# Mutating a minibinder against a bacterial Rieske protein

The target is a bacterial Rieske domain-containing protein.

Target sequence: MSDWILIDCDLDDLQLNGKVLKFKNKTIALFKDDKNLMAFGNRCPHRGGSIGNGTLKNGIISCPWHNWKFDSKTGKAIENEIHCLKTYPIEKRNDGVYIKLK

Starting binder: QPPPPLSPEEQRERDRMMRIVRRLWAAEDRAIASGDPRALALLDRLIDKREELHRQIARRQLGDDTAADELLALTERLERILNQ

Structure prediction before any mutation:
Amino acid sequence: MSDWILIDCDLDDLQLNGKVLKFKNKTIALFKDDKNLMAFGNRCPHRGGSIGNGTLKNGIISCPWHNWKFDSKTGKAIENEIHCLKTYPIEKRNDGVYIKLK
Amino acid sequence: QPPPPLSPEEQRERDRMMRIVRRLWAAEDRAIASGDPRALALLDRLIDKREELHRQIARRQLGDDTAADELLALTERLERILNQ
């Protein structure tokens, strides 16, 4: 038995904007840079904006509501280190890409 | 080139959409904590509509408040279930 879930969507269309995925009662922001897929909780800790509708540029994620910025490696808010996006592991396998929802 | 500033009317509409989304987040947290099957069943529809509104806000697609009105109505229904 595995906590890993297959991501059933086209990941090649990811651009500067992220993508929002839904798994039951949870929404996940998904981003891609040159080497990595990254997954975060979609609720911005500031005021609840949608992270996956934001952008990733030079390792920095920007929420579209009030432009809060987060380090894409750690999820930590850059200007307010108290707040952090939850991160979720991604694993590329032969048959697709999986996410671990814990 | 930066997008033009929102008119006062457009800014009020955007703010209303954001308030509705924030209200739903609070009700969503309560619904999950409650475990109430009726509340949880409604959440799936609410999340879909919330994400539609998020896209409208992110893309500055203002002037059509149908999605915001529908989300507010569903959120109020969820709150009624939780307050029974």
């Amino acid at each position: 038995m595995s906590d890993w879930i297959l991501i059933d969507c086209d990941l090649d269309d990811l651009q500067l904007n992220g993508k929002v995925l839904k798994f039951k009662n949870k929404t996940i922001a998904l981003f891609k840079d040159d080497k990595n897929l990254m997954a975060f909780g979609n609720r911005c800790p500031h005021r609840g904006g949608s992270i996956g509708n934001g952008t990733l540029k030079n390792g920095i994620i920007s929420c579209p509501w009030h432009n809060w910025k987060f380090d894409s490696k750690t999820g930590k808010a850059i200007e307010n280190e108290i707040h952090c996006l939850k991160t979720y592991p991604i694993e590329k396998r032969n048959d697709g890409v999986y996410i671990k929802l814990k | 080139q930066p997008p033009p500033p929102l008119s006062p009317e457009e800014q009020r509409e955007r703010d209303r959409m954001m308030r509705i989304v924030r209200r739903l987040w609070a009700a969503e947290d309560r619904a999950i904590a409650s475990g109430d099957p009726r509340a949880l069943a409604l959440l799936d529809r609410l999340i879909d509509k919330r994400e539609e509104l998020h896209r409208q806000i992110a893309r500055r697609q203002l002037g059509d408040d149908t999605a915001a009105d529908e989300l507010l109505a569903l959120t109020e229904r969820l709150e009624r279930i939780l307050n029974q």

None of these binders was made or tested, so every structure and binding effect here is a prediction.

Round 1. What does A to L at position 58, in the binder's second helix, do? Result: It is expected to reduce affinity. A58 rests against target N53, and leucine also reaches target P64. The added contact does not explain the setback, and the starting design remains the running best.

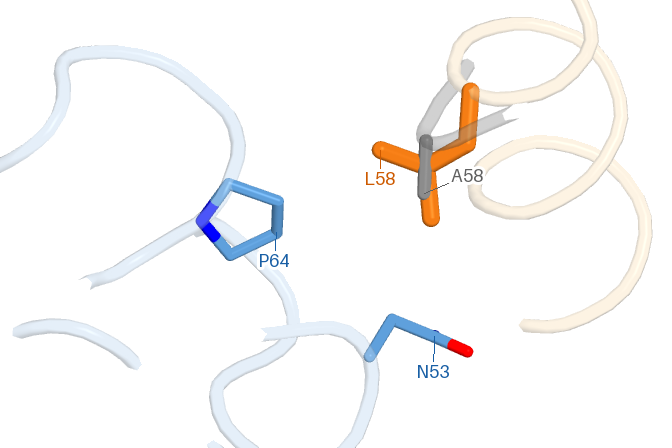
A to L at position 58 beside target N53 and P64, with the old side chain gray, the new one orange and target residues blue. Only one of the repeated predictions is pictured each time, with dashes for its possible hydrogen bonds; the text counts only contacts that most of the models share.

Round 2. How about L to P at position 43, in the same helix? Result: This is expected to reduce affinity sharply. L43 only grazes target N25, yet the variant has no reliable bound structure. Proline lacks the backbone NH that helices use for hydrogen bonding, so it may distort the fold.

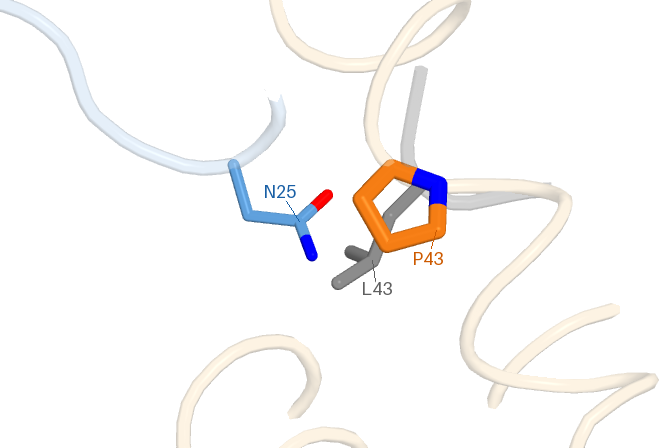
L to P at position 43, overlaid on the earlier pose near target N25.

Round 3. What if W to F at position 25, in the first helix, joins H to I at position 54, in the second? Result: The pair is expected to reduce affinity greatly. Binder W25 contacts target R43 and hydrogen-bonds to the target's G48 backbone, while binder H54 lies against target G49, S50 and W65. Neither new side chain can hydrogen-bond, and no convincing complex emerges, but either mutation could be responsible.

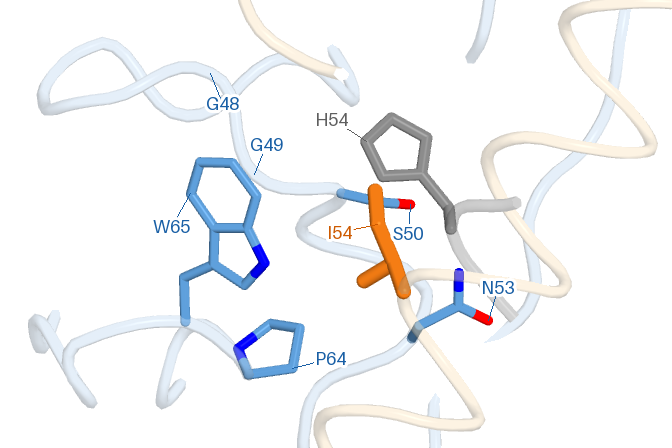
H to I at position 54, with target G49, S50 and W65 among its neighbors.

Round 4. What comes of V to D at position 21, in the first helix, with A to V at position 58? Result: Together they are expected to reduce affinity severely. V21 touches target W65 and A58 touches target N53, but the variant cannot be placed with confidence. A charge beside tryptophan may be costly, though its effect is not isolated.

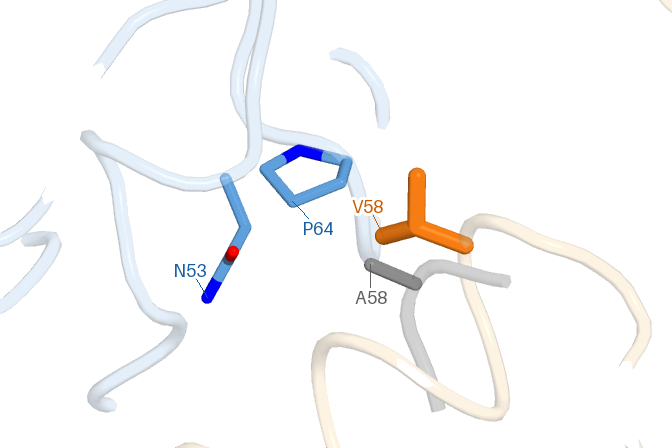
A to V at position 58 near target N53 and P64.

Round 5. How does I to E at position 32, in the first helix, fare? Result: It is expected to enhance affinity and joins the running best. Both side chains merely brush target N25. Elsewhere, binder E28 gains a salt bridge to target R43, and binder W25 trades its hydrogen bond to target G48 for contact with target R47, so the benefit may be indirect.

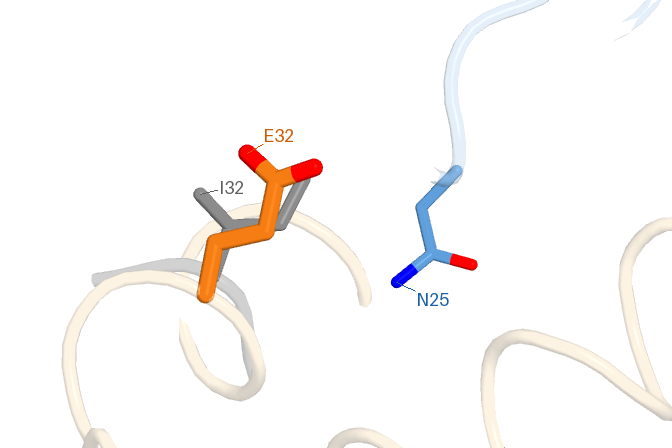
I to E at position 32 beside target N25.

Round 6. What about D to E at position 29 and I to Y at position 57, one in each helix? Result: They are expected to reduce affinity substantially. Position 29 loses its faint contact with target R43, while tyrosine, like isoleucine, meets target W65. The bulkier ring may fit less well, but the two effects cannot be separated.

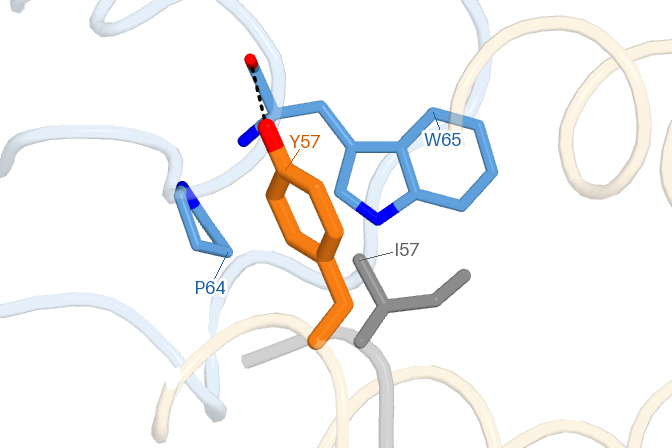
I to Y at position 57 with target P64 and W65.

Round 7. What follows from D to Y at position 48, in the second helix? Result: The mutation is expected to reduce affinity strongly. D48 forms a salt bridge with target K22. Tyrosine still touches that lysine but is neutral, which suggests that the charge pairing matters.

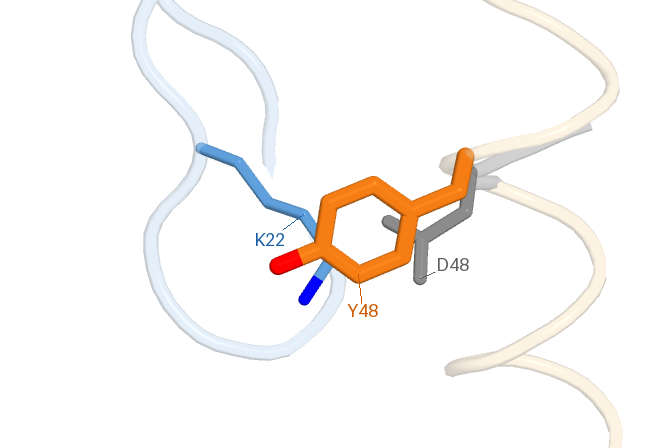
D to Y at position 48 beside target K22.

Round 8. What does I to V at position 47, also in the second helix, change? Result: It is expected to reduce affinity. Both residues sit against target K22 and N25, but the smaller valine may fill the space less well. The salt bridge from binder E28 to target R43 also disappears.

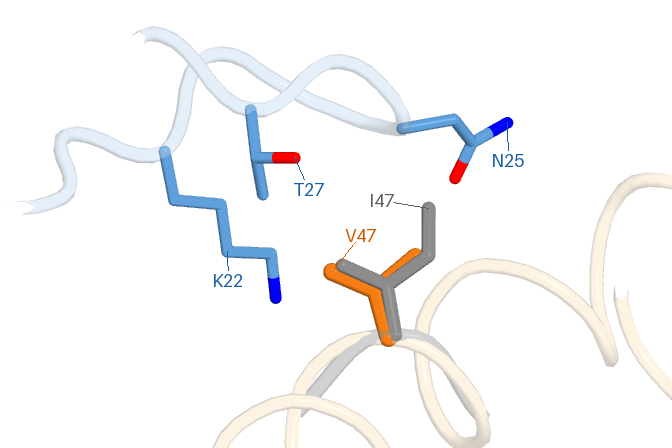
I to V at position 47 among target K22, N25 and T27.

Round 9. And I to L at position 47? Result: Leucine is expected to reduce affinity by a wide margin. It keeps the contacts with target K22 and N25 and even adds target K26 and T27. Taken with valine, this suggests that the site prefers both isoleucine's size and its branching.

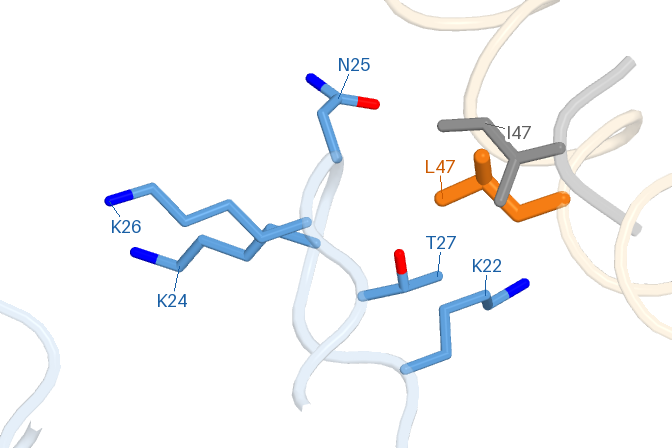
I to L at position 47 with target K22, K24, N25, K26 and T27.

Round 10. What if M to E at position 18, in the first helix, accompanies I to V at position 47? Result: The pair is expected to leave affinity about unchanged and is not kept. Binder E18 retains methionine's contact with target W65 and adds a hydrogen bond to target H66, while V47 still meets target K22 and N25. Since valine alone does worse, glutamate appears to compensate.

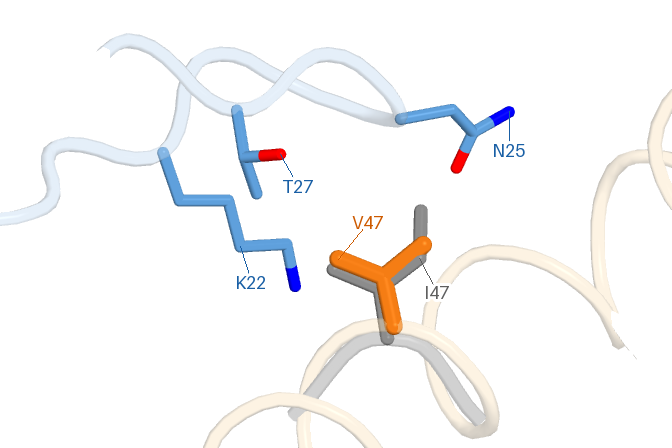
I to V at position 47 in the double mutant, near target K22, N25 and T27.

Round 11. How do M to F at position 18 and R to Q at position 55, one in each helix, fare? Result: They are expected to reduce affinity steeply. Position 18 still contacts target W65, and position 55 still skims target N53. The contacts do not explain the drop.

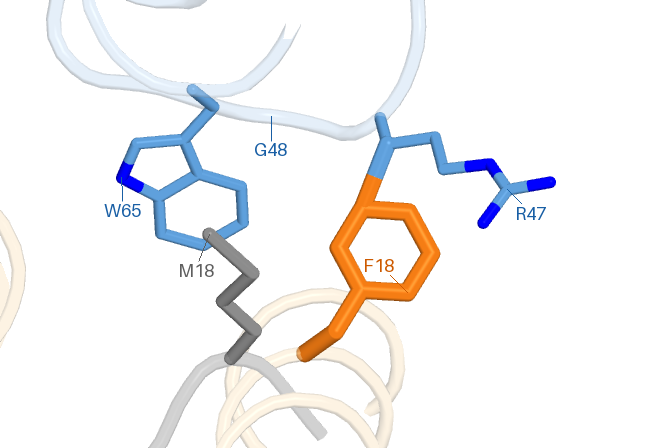
M to F at position 18 with target R47, G48 and W65.

Round 12. What happens with H to Q at position 54? Result: Glutamine is expected to enhance affinity and enters the running best. Histidine lies against target G49, S50 and W65. Glutamine keeps the S50 and W65 contacts and hydrogen-bonds to target W65 and the target's G48 backbone. Its flexible amide probably suits these polar groups better.

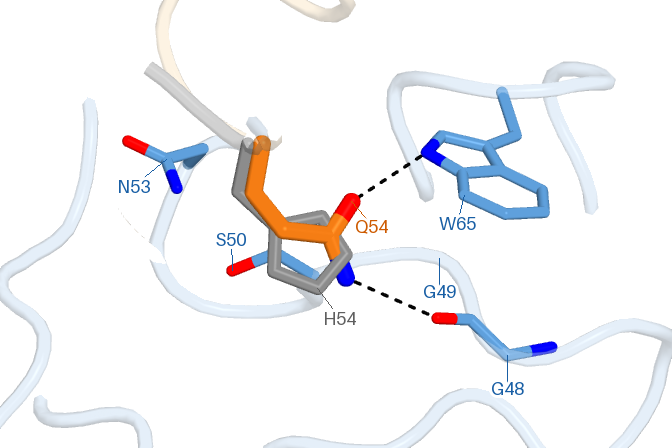
H to Q at position 54 among target G48, G49, S50, N53 and W65.

Round 13. What about V to G at position 21 with E to A at position 32? Result: This combination is expected to reduce affinity greatly. Glycine gives up valine's contact with target W65, while position 32 stays at the fringe of target N25. Lost packing, a looser helix or the removal of binder E32 could each contribute.

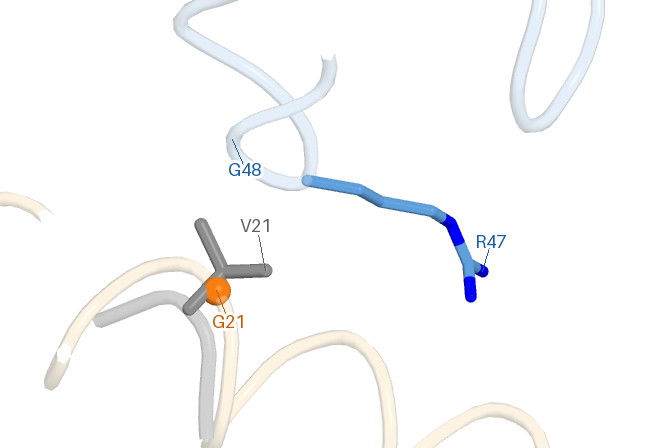
V to G at position 21 near target R47 and G48, with the earlier binder overlaid on the new pose.

Round 14. What does R to L at position 50, in the second helix, do? Result: It is expected to reduce affinity sharply. R50 hydrogen-bonds to target T27, which leucine's side chain cannot do. That loss may be why no dependable binding arrangement emerges.

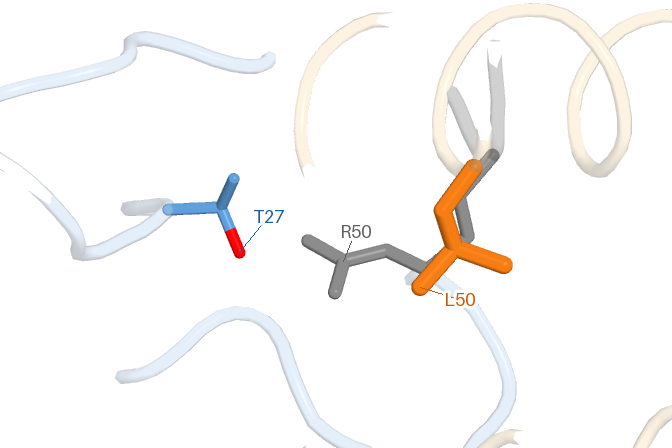
R to L at position 50 beside target T27.

Round 15. What comes of L to Q at position 24 and L to I at position 40, one in each helix? Result: The pair is expected to enhance affinity, and both join the running best. Before and after, position 24 has no lasting target contact and position 40 only grazes target N25. Binder E51 gains a hydrogen bond to target N42, but that also appears in losing variants, so the cause is unclear.

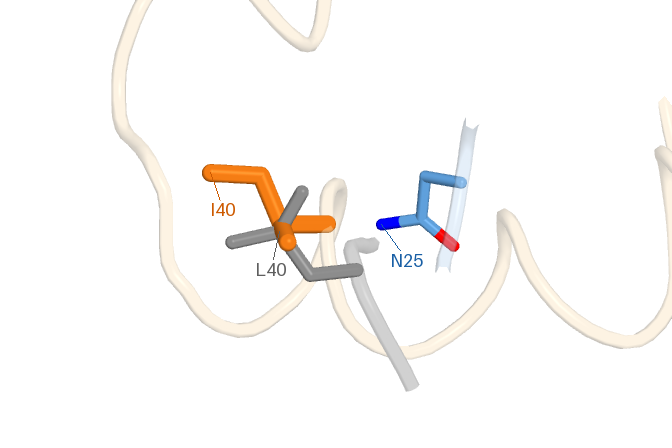
L to I at position 40 near target N25.

Round 16. How does L to K at position 43 fare? Result: Lysine is expected to reduce affinity strongly. L43 now rests against target N25, and lysine keeps that contact while hydrogen-bonding to the target's K24 backbone. However, binder R14 and W25 lose their hydrogen bonds to the target backbone, and a positive charge may be unwelcome beside this lysine-rich stretch.

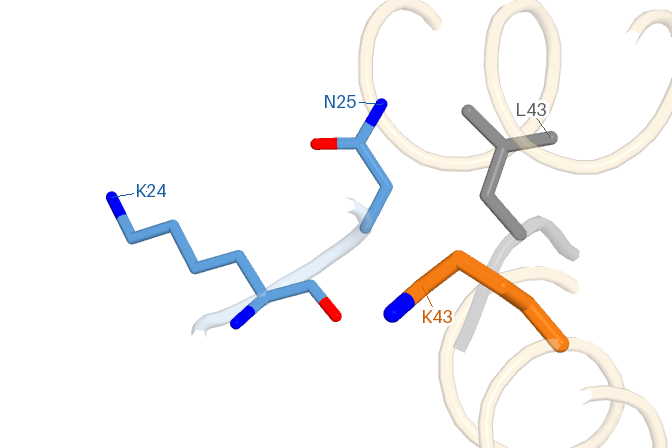
L to K at position 43 with target K24 and N25.

Round 17. What does V to A at position 21 do? Result: It is expected to reduce affinity greatly. Alanine loses valine's steady contact with target W65. This single mutation suggests that hydrophobic bulk matters here, consistent with the aspartate and glycine variants.

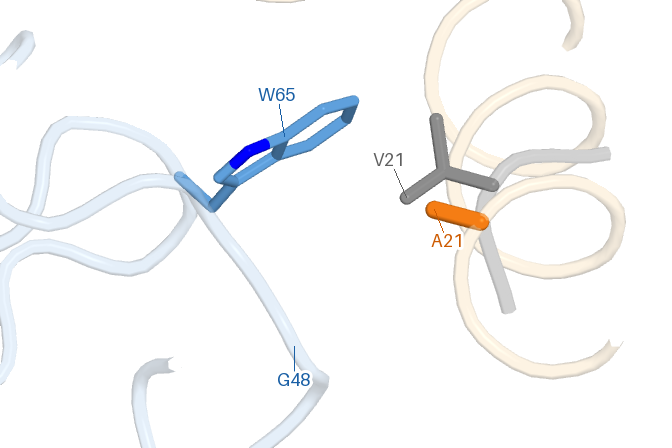
V to A at position 21 near target G48 and W65.

The overall best design comes from round 15. It carries L to Q at position 24, I to E at position 32, L to I at position 40 and H to Q at position 54. Together these are expected to enhance affinity greatly over the start, and the interface is modelled with confidence.

Final binder: QPPPPLSPEEQRERDRMMRIVRRQWAAEDRAEASGDPRAIALLDRLIDKREELQRQIARRQLGDDTAADELLALTERLERILNQ

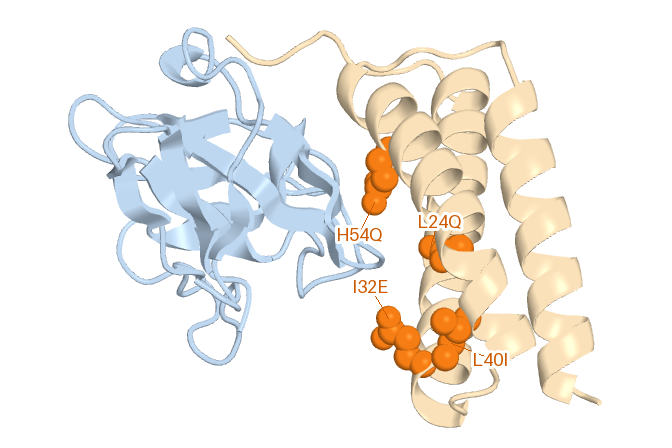
The final complex, with the target pale blue, the binder pale orange and the mutated side chains as orange spheres.

So what does this target want? The predictions favor hydrophobic side chains around target W65, supplied by binder M18, V21 and I57, with Q54 adding hydrogen bonds to that tryptophan and the target's G48 backbone. Binder W25 and R14 also hydrogen-bond to the target backbone, at G48 and P64 respectively.

They also favor acidic residues facing the target's positive charges: binder D44 and D48 at target K22, and binder D29 at target R43. Isoleucine is preferred at binder position 47, leucine at 43 and glutamate at 32. Binder R50 looks worth keeping, although its hydrogen bond is not among the final contacts.

The predictions disfavor shrinking binder V21, reshaping I47, swapping D48 for tyrosine or R50 for leucine, and putting proline or lysine at position 43. Extra contacts alone are a poor guide, since several variants gain them and still lose predicted affinity.